Client: What is the target here, and which part of it does the binder sit on?

Consultant: It is a tRNA-specific adenosine deaminase from a Flavobacteriales bacterium, an enzyme that converts adenosine to inosine in tRNA. The site combines a helix running roughly from Arg18 to Ala32, rich in glutamates toward its far end, with a strand around Ser47 to Arg51 and the nearby Phe77. Everything discussed here, structures and outcomes alike, is computed; nothing has been measured.

Client: These are the sequences I have, both numbered from 1.
Target: MAQELDKNTPKQIAEDERFMRMALLEAEEAGAIDEVPVGAVIVSRGSVIARGHNLCERLRDFTAHAEMQAFTSASEFVGGKFLDECTLYVTLEPCPMCAGAGFWTRIGRIVYGAKDLKRGYGRWIVSPEKEGHGGQVGENGLLHPKTLVTSGILEKECSQLVKDFFVSKRLKNTK
Starting binder, a 65-residue minibinder: MTPEEAFRSARNPTELFAAMEAAIEAYNRSGGPRDSPERRRLRALYREAARLYIREVYEEFRRSR

In silico complex, binder last:
Amino acid sequence: MAQELDKNTPKQIAEDERFMRMALLEAEEAGAIDEVPVGAVIVSRGSVIARGHNLCERLRDFTAHAEMQAFTSASEFVGGKFLDECTLYVTLEPCPMCAGAGFWTRIGRIVYGAKDLKRGYGRWIVSPEKEGHGGQVGENGLLHPKTLVTSGILEKECSQLVKDFFVSKRLKNTK
Amino acid sequence: MTPEEAFRSARNPTELFAAMEAAIEAYNRSGGPRDSPERRRLRALYREAARLYIREVYEEFRRSR
Repeated sequence: MAQELDKNTPKQIAEDERFMRMALLEAEEAGAIDEVPVGAVIVSRGSVIARGHNLCERLRDFTAHAEMQAFTSASEFVGGKFLDECTLYVTLEPCPMCAGAGFWTRIGRIVYGAKDLKRGYGRWIVSPEKEGHGGQVGENGLLHPKTLVTSGILEKECSQLVKDFFVSKRLKNTK
Repeated sequence: MTPEEAFRSARNPTELFAAMEAAIEAYNRSGGPRDSPERRRLRALYREAARLYIREVYEEFRRSR
């Protein structure tokens, strides 16, 4: 059934936006505690089974990203099984570490909102045509070969949230 | 129905999910500062509804296995 659905149908887009709005609320929680406002939820068969937001400052742990919190919770939910039937919704493009966690968990699909040109996993994927390499994009990528990716869901809202956070930090730091 | 009434009346995962969505909708409509009392309350309500929802989904998942 799920394999037969068009991932870009109006119904799929509406569902993706629905869950991305939950991830955005997690991001707002991070912002409220002076964390970079990134939020995530993990969905299995239409049900939210895990959620997380950035906790790097609170936990004094630079790896405590929204995705890592969500992956840990989802893994506990499924009893250590793979997440190949699950979708991660995250407001900002995952970094290489979180993409690698997606590889280890076998996450079935990643949906993200805003691109992160500096720290997103996409920066680390070499295009064979641009670099003259003979391989295909993704053969040596950070994500599991079967992981599906959708980007740009609520992109403006996700991007604006991060922008507003850093503008606010600048204003607090200017004297 | 207010997001608080939706949460208090919820008896199953479907109604808990509806309470989560009600809190999100009210949050988006509020438009105020992130740290306003209203926005803090709505986020707290969402978080608690989500916690109970996930627990109920887990219990259903466990019973079906």

Consultant: The binder's helix 2 lies along the target helix, while its helix 3 also reaches the strand and Phe77. Each candidate is built on the best design so far, and its mutations are kept only if the prediction improves.

Client: How would Ile54Phe change the binder's engagement with the target?

Consultant: Binder Ile54, on helix 3, packs against target Val48, Ile49, Arg51 and Phe77. The mutation is predicted to weaken engagement severely, and the model no longer places the binder with confidence. Phenylalanine is bulkier than isoleucine, so it may not suit the space there.

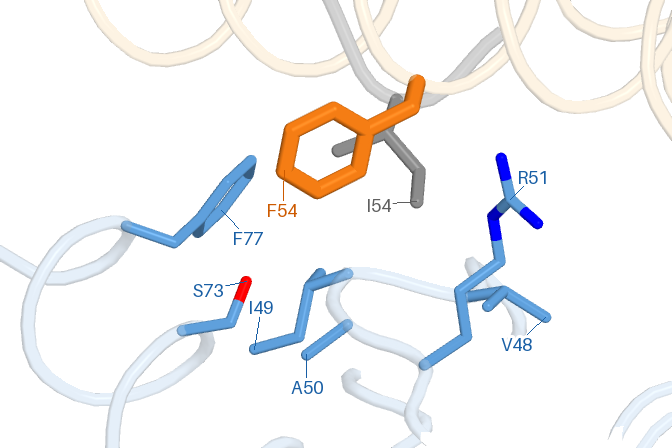
Ile54Phe in close-up, with the old side chain gray, the new one orange, and target residues Val48, Ile49, Ala50, Arg51, Ser73 and Phe77 blue. Only one of the repeated predictions is pictured each time, with dashes for its possible hydrogen bonds; a bond that most other predictions lack is treated as absent in the text.

Client: Good or bad for binding: Tyr27Asp?

Consultant: Binder Tyr27, on helix 2, packs on target Leu25 and Glu28 and hydrogen-bonds to Glu28. The prediction is bad, by a large margin, with no reliable placement left. Aspartate loses the aromatic ring and probably puts a negative charge near an acidic residue.

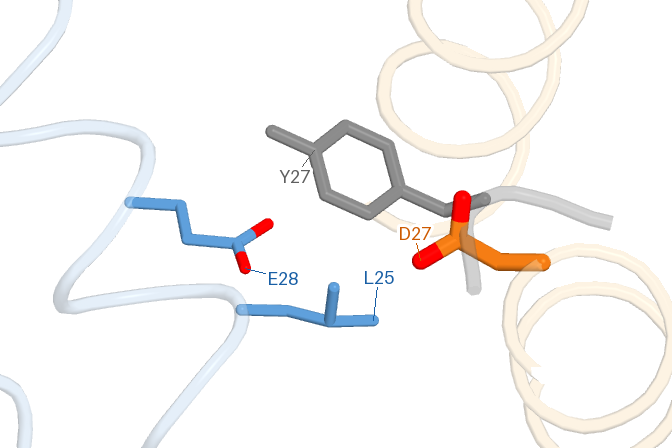
Tyr27Asp in close-up, with target residues Leu25 and Glu28.

Client: Does the Phe17Trp + Glu21Trp variant represent an improvement in binding to the target?

Consultant: Both positions are on helix 2. Phe17 packs on target Arg18, Phe19 and Met22, and Glu21 forms a salt bridge with Arg18. No; the model expects a large regression. Trp17 now touches target Phe19 and Val48, while Trp21 packs on Arg18 and Met22. Losing the charge pairing with Arg18 may contribute, but the two changes can't be separated.

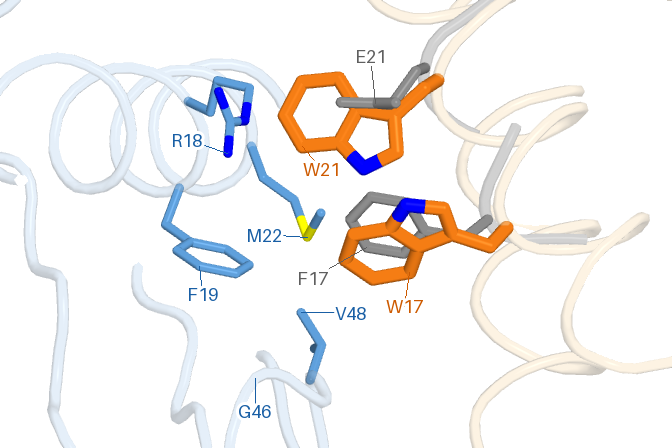
Phe17Trp and Glu21Trp in close-up, with target residues Arg18, Phe19, Met22, Gly46 and Val48.

Client: How would Ala50Met change the binder's engagement with the target?

Consultant: Binder Ala50 is a small helix 3 residue that packs only on target Arg51. The mutation is predicted to strengthen engagement greatly. Met50 reaches Val48 as well as Arg51, and the unchanged binder Tyr46 gains hydrogen bonds to target Glu26 and the backbone of Met22. The longer nonpolar side chain probably covers more of the strand. Ala50Met is carried forward.

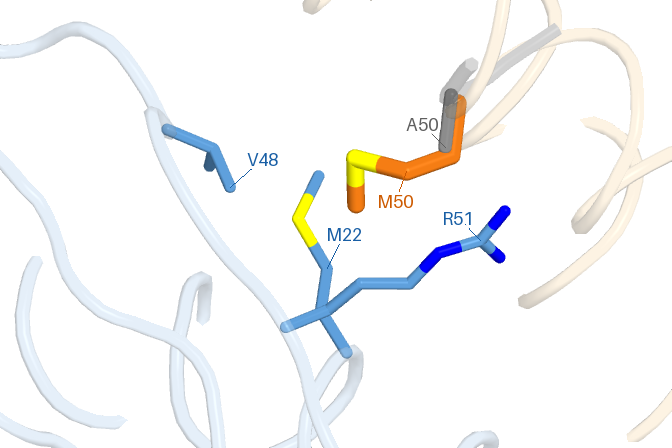
Ala50Met in close-up, with target residues Met22, Val48 and Arg51.

Client: Good or bad for binding: Ile54Phe + Arg65Gln, now with Met50 in place?

Consultant: Ile54 packs on target Val48, Ile49, Ala50 and Phe77. Arg65, in a loop near the binder's end, sits near target Lys81, which has the same charge. The prediction is bad, again by a wide margin, and no dependable placement emerges. Phe54 also fails alone on the starting design, so its bulk is a plausible cause here; the effect of Gln65 remains unknown.

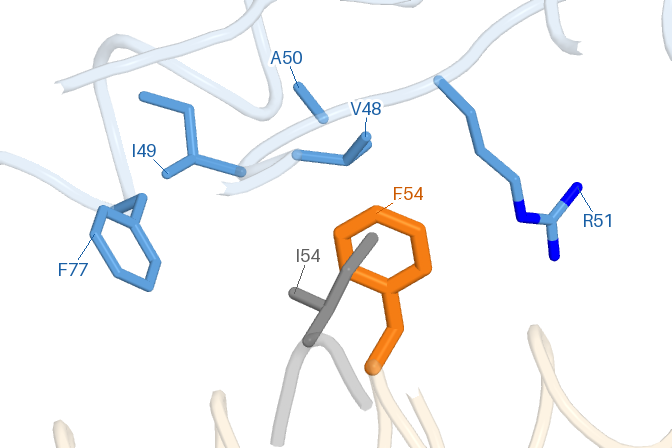
Ile54Phe in close-up in the Met50 background, with target residues Val48, Ile49, Ala50, Arg51 and Phe77.

Client: Does the Phe17Leu variant represent an improvement in binding to the target?

Consultant: Phe17 still packs on target Arg18, Phe19 and Met22. No; predicted binding is neither better nor worse. Leu17 makes only light contact with Arg18 and Met22, which suggests that the aromatic ring is not essential here. With no gain, the mutation is not kept.

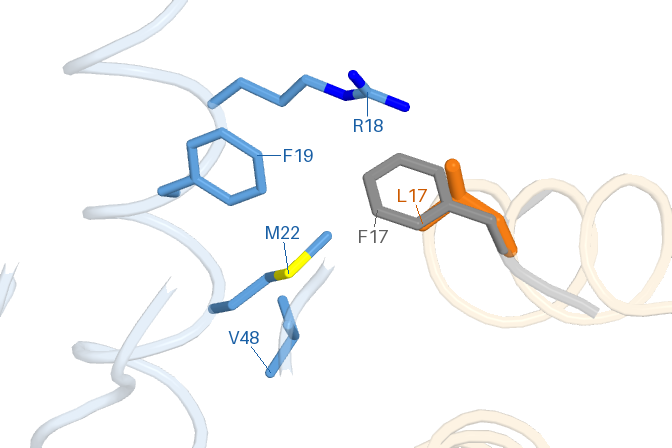
Phe17Leu in close-up, with target residues Arg18, Phe19, Met22 and Val48.

Client: How would Glu21Leu change the binder's engagement with the target?

Consultant: Glu21 packs on target Arg18 and forms a salt bridge with it. The mutation is predicted to weaken engagement drastically, and the modelled complex loses its dependable arrangement. Leucine has no charge to offer Arg18, which is the likeliest reason.

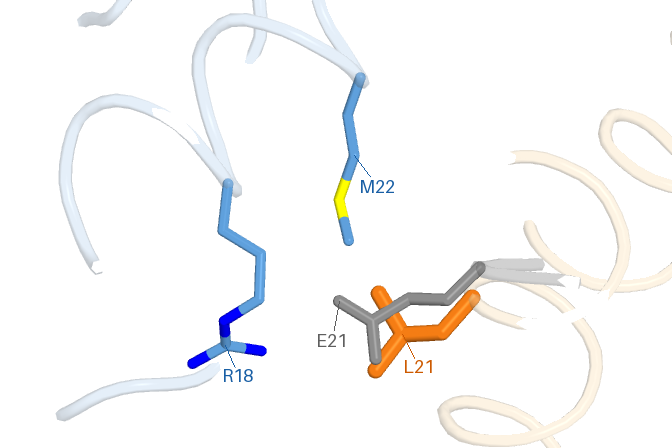
Glu21Leu in close-up, with target residues Arg18 and Met22.

Client: Good or bad for binding: Tyr46Val + Ile54Leu?

Consultant: Both are on helix 3. Tyr46 packs on target Leu25 and Glu26, and hydrogen-bonds to Glu26 and to the backbone of Met22. Ile54 packs on Val48, Ile49, Ala50 and Phe77. The prediction is bad, and strongly so, with neither new residue placed reliably. Valine cannot make tyrosine's side-chain hydrogen bonds, though Leu54 could equally be at fault.

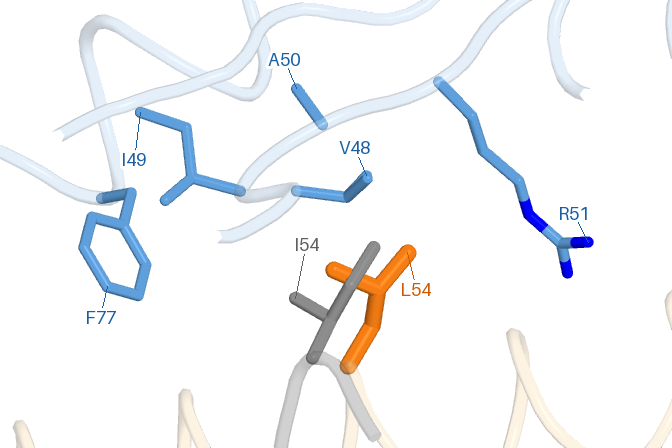
Ile54Leu in close-up, with target residues Val48, Ile49, Ala50, Arg51 and Phe77.

Client: Does the Glu21Ala variant represent an improvement in binding to the target?

Consultant: Glu21 is still the residue paired with target Arg18. No; a large regression is predicted, without a trustworthy placement. Like leucine, alanine is uncharged, so this fits the idea that Arg18 needs an acidic partner.

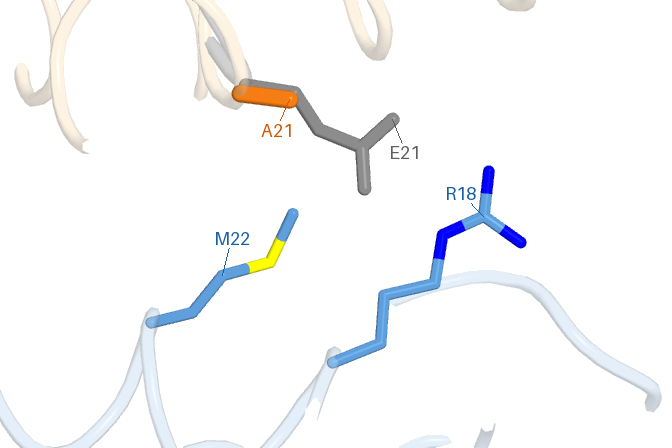
Glu21Ala in close-up, laid onto the earlier design's pose, with target residues Arg18 and Met22.

Client: How would Glu21Arg + Tyr46Ala change the binder's engagement with the target?

Consultant: This replaces both the salt bridge to target Arg18 and the tyrosine that contacts Met22, Leu25 and Glu26. The pair is predicted to weaken engagement greatly, and the model cannot settle the complex. Arg21 would bring positive charge toward a positive residue, a likely problem, but the share due to Ala46 is unclear.

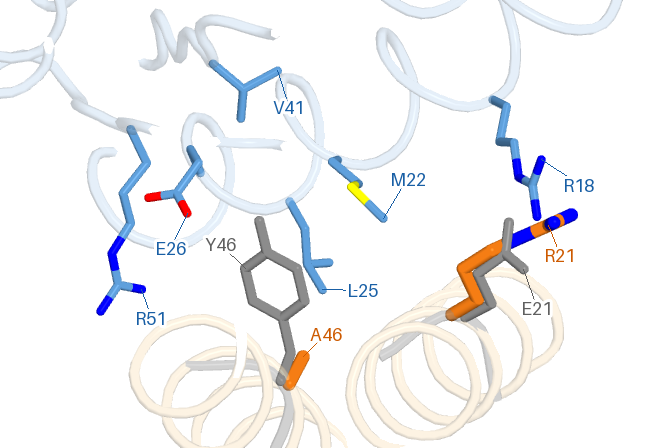
Glu21Arg and Tyr46Ala in close-up, laid onto the earlier design's pose, with target residues Arg18, Met22, Leu25, Glu26, Val41 and Arg51.

Client: Good or bad for binding: Phe17Tyr + Arg51Glu?

Consultant: Phe17 packs on target Arg18, Phe19 and Met22, while binder Arg51, on helix 3, only grazes the target's own Arg51. The prediction is bad, by a large margin. Tyr17 keeps Phe19 and Met22, and Glu51 even gains a salt bridge with target Arg51. However, the unchanged binder Glu21 loses its contacts with Arg18, which may outweigh that gain.

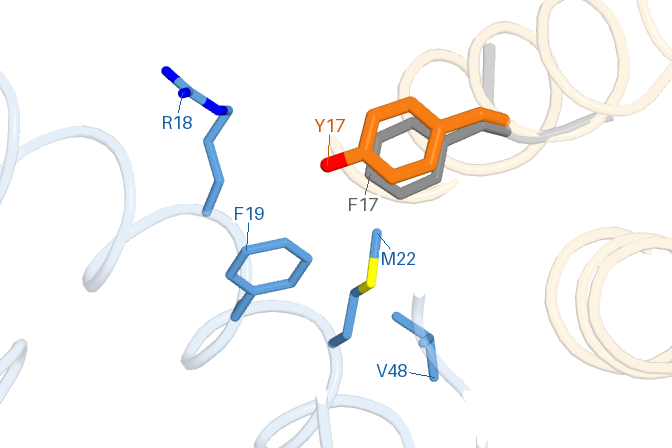
Phe17Tyr in close-up, with target residues Arg18, Phe19, Met22 and Val48.

Client: Does the Asp35Asn + Tyr53Asp variant represent an improvement in binding to the target?

Consultant: Asp35 is a loop residue that just brushes target Ala32. Tyr53, on helix 3, packs on target Val48. No; the model predicts a large regression, with no firm placement. Asp53 swaps an aromatic ring for a small charged group beside a nonpolar valine, which may be the trouble, but this pair alone cannot prove it.

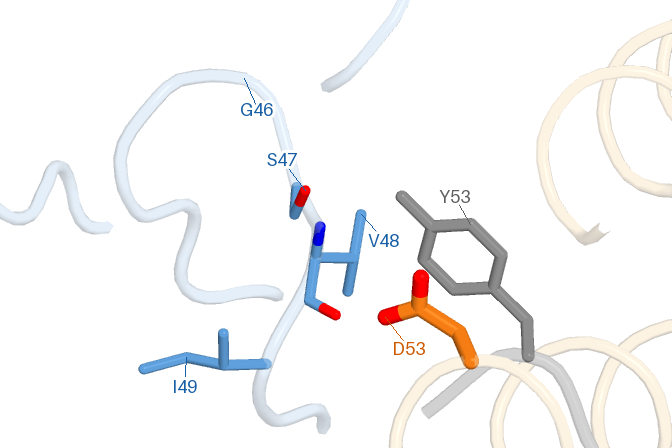
Tyr53Asp in close-up, laid onto the earlier design's pose, with target residues Gly46, Ser47, Val48 and Ile49.

Client: How would Arg43Lys + Phe61Arg change the binder's engagement with the target?

Consultant: Both are on helix 3. Arg43 packs on target Leu25 and Glu28 and has a salt bridge with Glu29; Phe61 packs on Phe77. Together they are predicted to weaken engagement greatly. Lys43 pairs with Glu28 instead. Arg61 still touches Phe77 and hydrogen-bonds to Ser44, but lies close to target Arg45. That like charge may hurt, though neither mutation is tested alone.

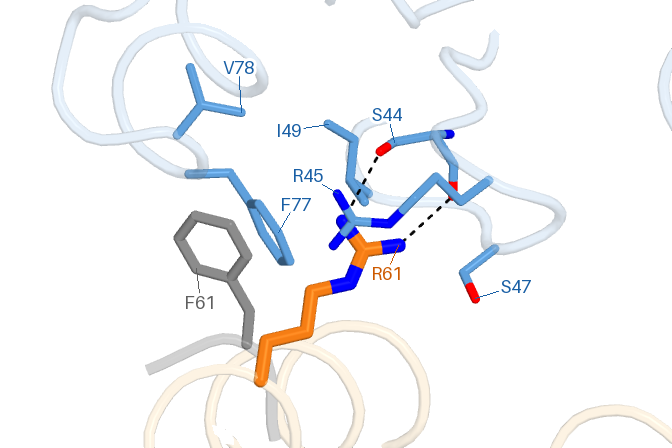
Phe61Arg in close-up, with target residues Ser44, Arg45, Ser47, Ile49, Phe77 and Val78.

Client: Good or bad for binding: Ile54Val + Val57Arg?

Consultant: Ile54 packs on target Val48, Ile49, Ala50 and Phe77. Val57, one turn along helix 3, packs on Ser47 and Phe77. The prediction is bad, and by a lot. Val54 keeps only Ile49, while Arg57 hydrogen-bonds to Ser47 and still packs on Phe77. The smaller side chain at 54 probably costs nonpolar contact, but Arg57 may share the blame.

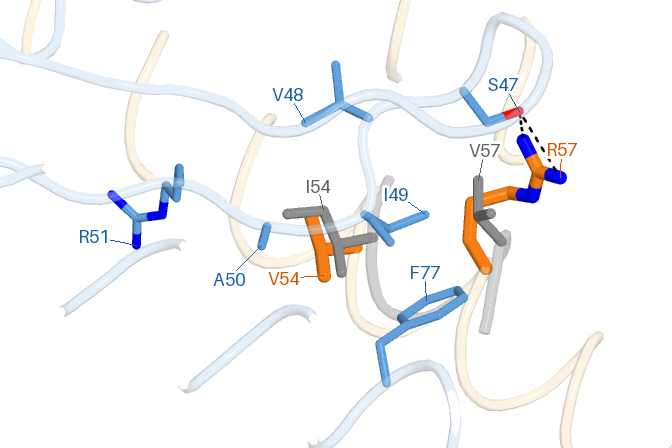
Ile54Val and Val57Arg in close-up, with target residues Ser47, Val48, Ile49, Ala50, Arg51 and Phe77.

Client: Does the Tyr27His + Phe61Gln variant represent an improvement in binding to the target?

Consultant: Tyr27 packs on target Leu25 and Glu28 and hydrogen-bonds to Glu28; Phe61 packs on Phe77. No; a large regression is predicted. His27 keeps the packing but not the hydrogen bond, and Gln61 still touches Phe77. The contacts do not fully explain so large a drop, since new ones also appear elsewhere.

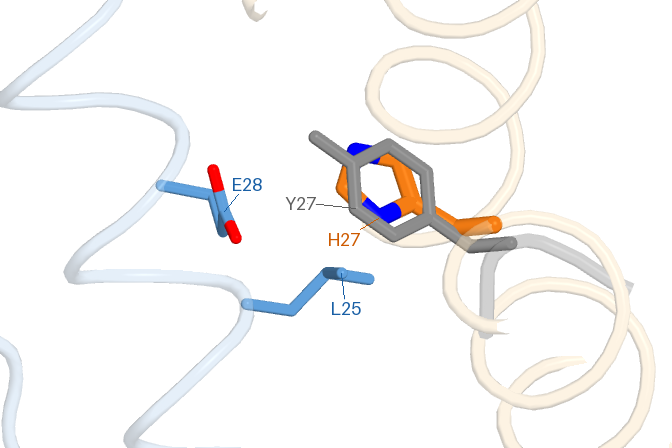
Tyr27His in close-up, with target residues Leu25 and Glu28.

Client: How would Phe17Tyr + Tyr27Thr change the binder's engagement with the target?

Consultant: Phe17 packs on target Arg18, Phe19 and Met22, and Tyr27 has its contacts with Leu25 and Glu28. The pair is predicted to weaken engagement greatly. Tyr17 hydrogen-bonds to Arg18 and packs on Met22, while Thr27 reaches only Leu25. Threonine's smaller size probably explains its lost contact, but the overall result belongs to the pair.

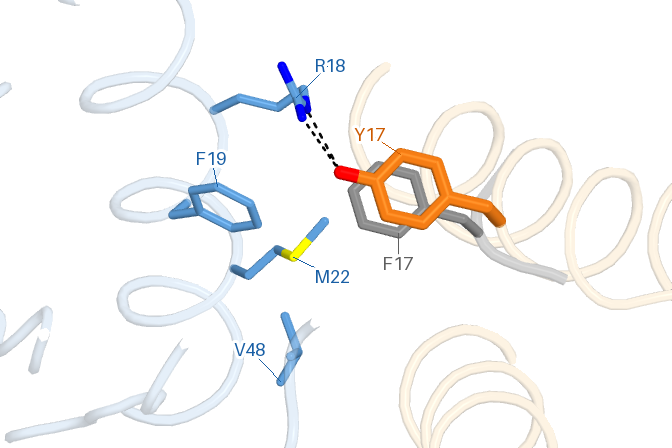
Phe17Tyr in close-up in the candidate that also carries Tyr27Thr, with target residues Arg18, Phe19, Met22 and Val48.

Client: Good or bad for binding: Asn28Glu + Ile54Ala?

Consultant: Asn28, at the end of helix 2, has only marginal contact with target Arg21. Ile54 fills its usual place against Val48, Ile49, Ala50 and Phe77. The prediction is bad, by a wide margin, and the binder's position becomes uncertain. Alanine is probably too small to replace isoleucine's nonpolar contacts; what Glu28 does is unresolved.

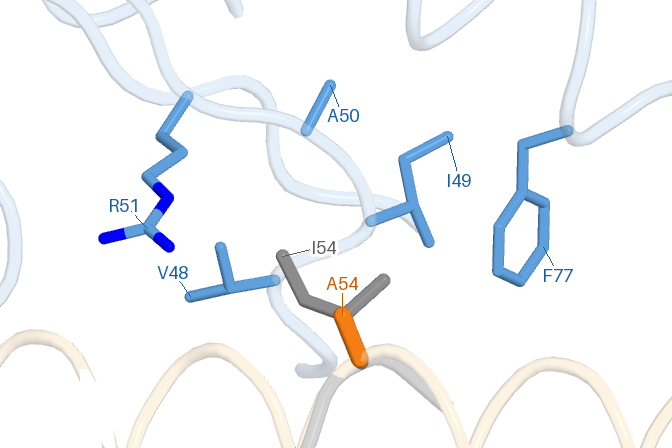
Ile54Ala in close-up, laid onto the earlier design's pose, with target residues Val48, Ile49, Ala50, Arg51 and Phe77.

Client: Does the Asp35Asn + Tyr53His variant represent an improvement in binding to the target?

Consultant: Asp35 barely meets target Ala32, and Tyr53 packs on Val48. Yes, a clear improvement is predicted. The side chains of Asn35 and His53 hydrogen-bond to the backbones of Ala32 and Val48 respectively, and both residues pack there too. Since Asn35 is also in the failed Tyr53Asp candidate, the contrast suggests that position 53 accepts a neutral or aromatic ring better than an acid. Both mutations join Met50 in the best design so far.

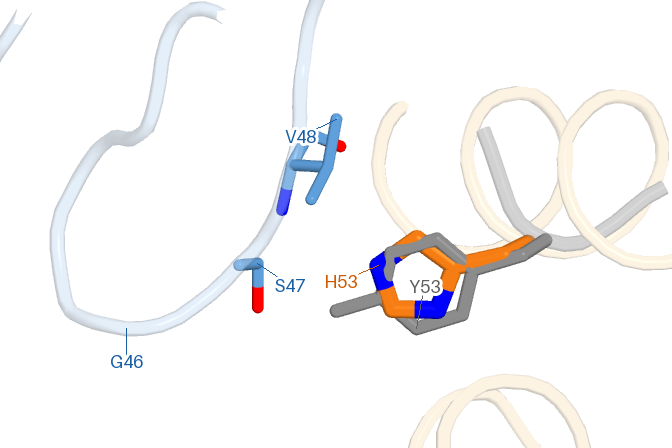
Tyr53His in close-up, with target residues Gly46, Ser47 and Val48.

Client: How would Phe17Leu + Glu21Asp change the binder's engagement with the target?

Consultant: Phe17 packs on target Arg18, Phe19 and Met22, and Glu21 holds its salt bridge with Arg18. The pair is predicted to strengthen engagement clearly. Leu17 packs on Arg18 and Met22, while Asp21 keeps the salt bridge and adds packing on Arg18. Keeping the negative charge probably matters. Leu17 alone is neutral in an earlier background, which hints at a contribution from Asp21 without proving it. Both are carried forward.

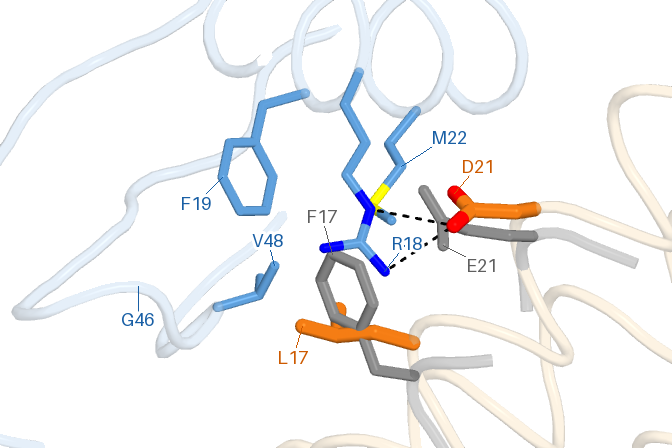
Phe17Leu and Glu21Asp in close-up, with target residues Arg18, Phe19, Met22, Gly46 and Val48.

Client: So which design finishes as the overall best?

Consultant: The one carrying Phe17Leu + Glu21Asp + Asp35Asn + Ala50Met + Tyr53His, predicted to bind far better than the starting design.
Final binder: MTPEEAFRSARNPTELLAAMDAAIEAYNRSGGPRNSPERRRLRALYREAMRLHIREVYEEFRRSR

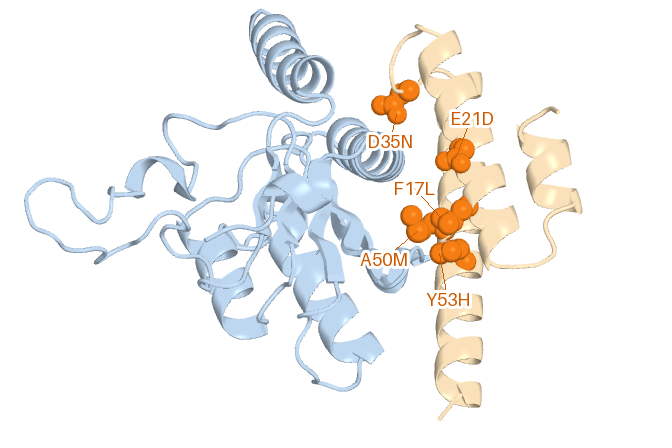
The whole final complex, with the target pale blue, the binder pale orange, and the side chains that differ from the start shown as orange spheres.

Client: What does this target want from a binder, then?

Consultant: The predictions favor an acid at binder position 21, facing target Arg18: leucine and alanine each fail there alone, and arginine and tryptophan fail in pairs. At 54, they favor isoleucine against Val48, Ile49, Ala50 and Phe77. Phenylalanine fails alone, and leucine, valine and alanine fail in company, so both larger and smaller replacements look risky.

Position 50 favors a long nonpolar side chain, since methionine clearly beats alanine by itself. Position 53, beside Val48, suits tyrosine or histidine better than aspartate. Position 27 favors tyrosine near Leu25 and Glu28; aspartate fails alone, while histidine and threonine fail only in pairs. Position 17 tolerates leucine, but tyrosine and tryptophan appear only in losing combinations.

With more doubt, because every test is paired, the predictions favor keeping Tyr46 by Met22 and Glu26, Arg43 by the target's glutamates, and the nonpolar Val57 and Phe61 by Phe77. Asn35 looks compatible with Ala32, though its own contribution is not isolated. The main things to avoid are losing the negative charge opposite Arg18, placing an acid near Glu28 or Val48, and disturbing the isoleucine at 54.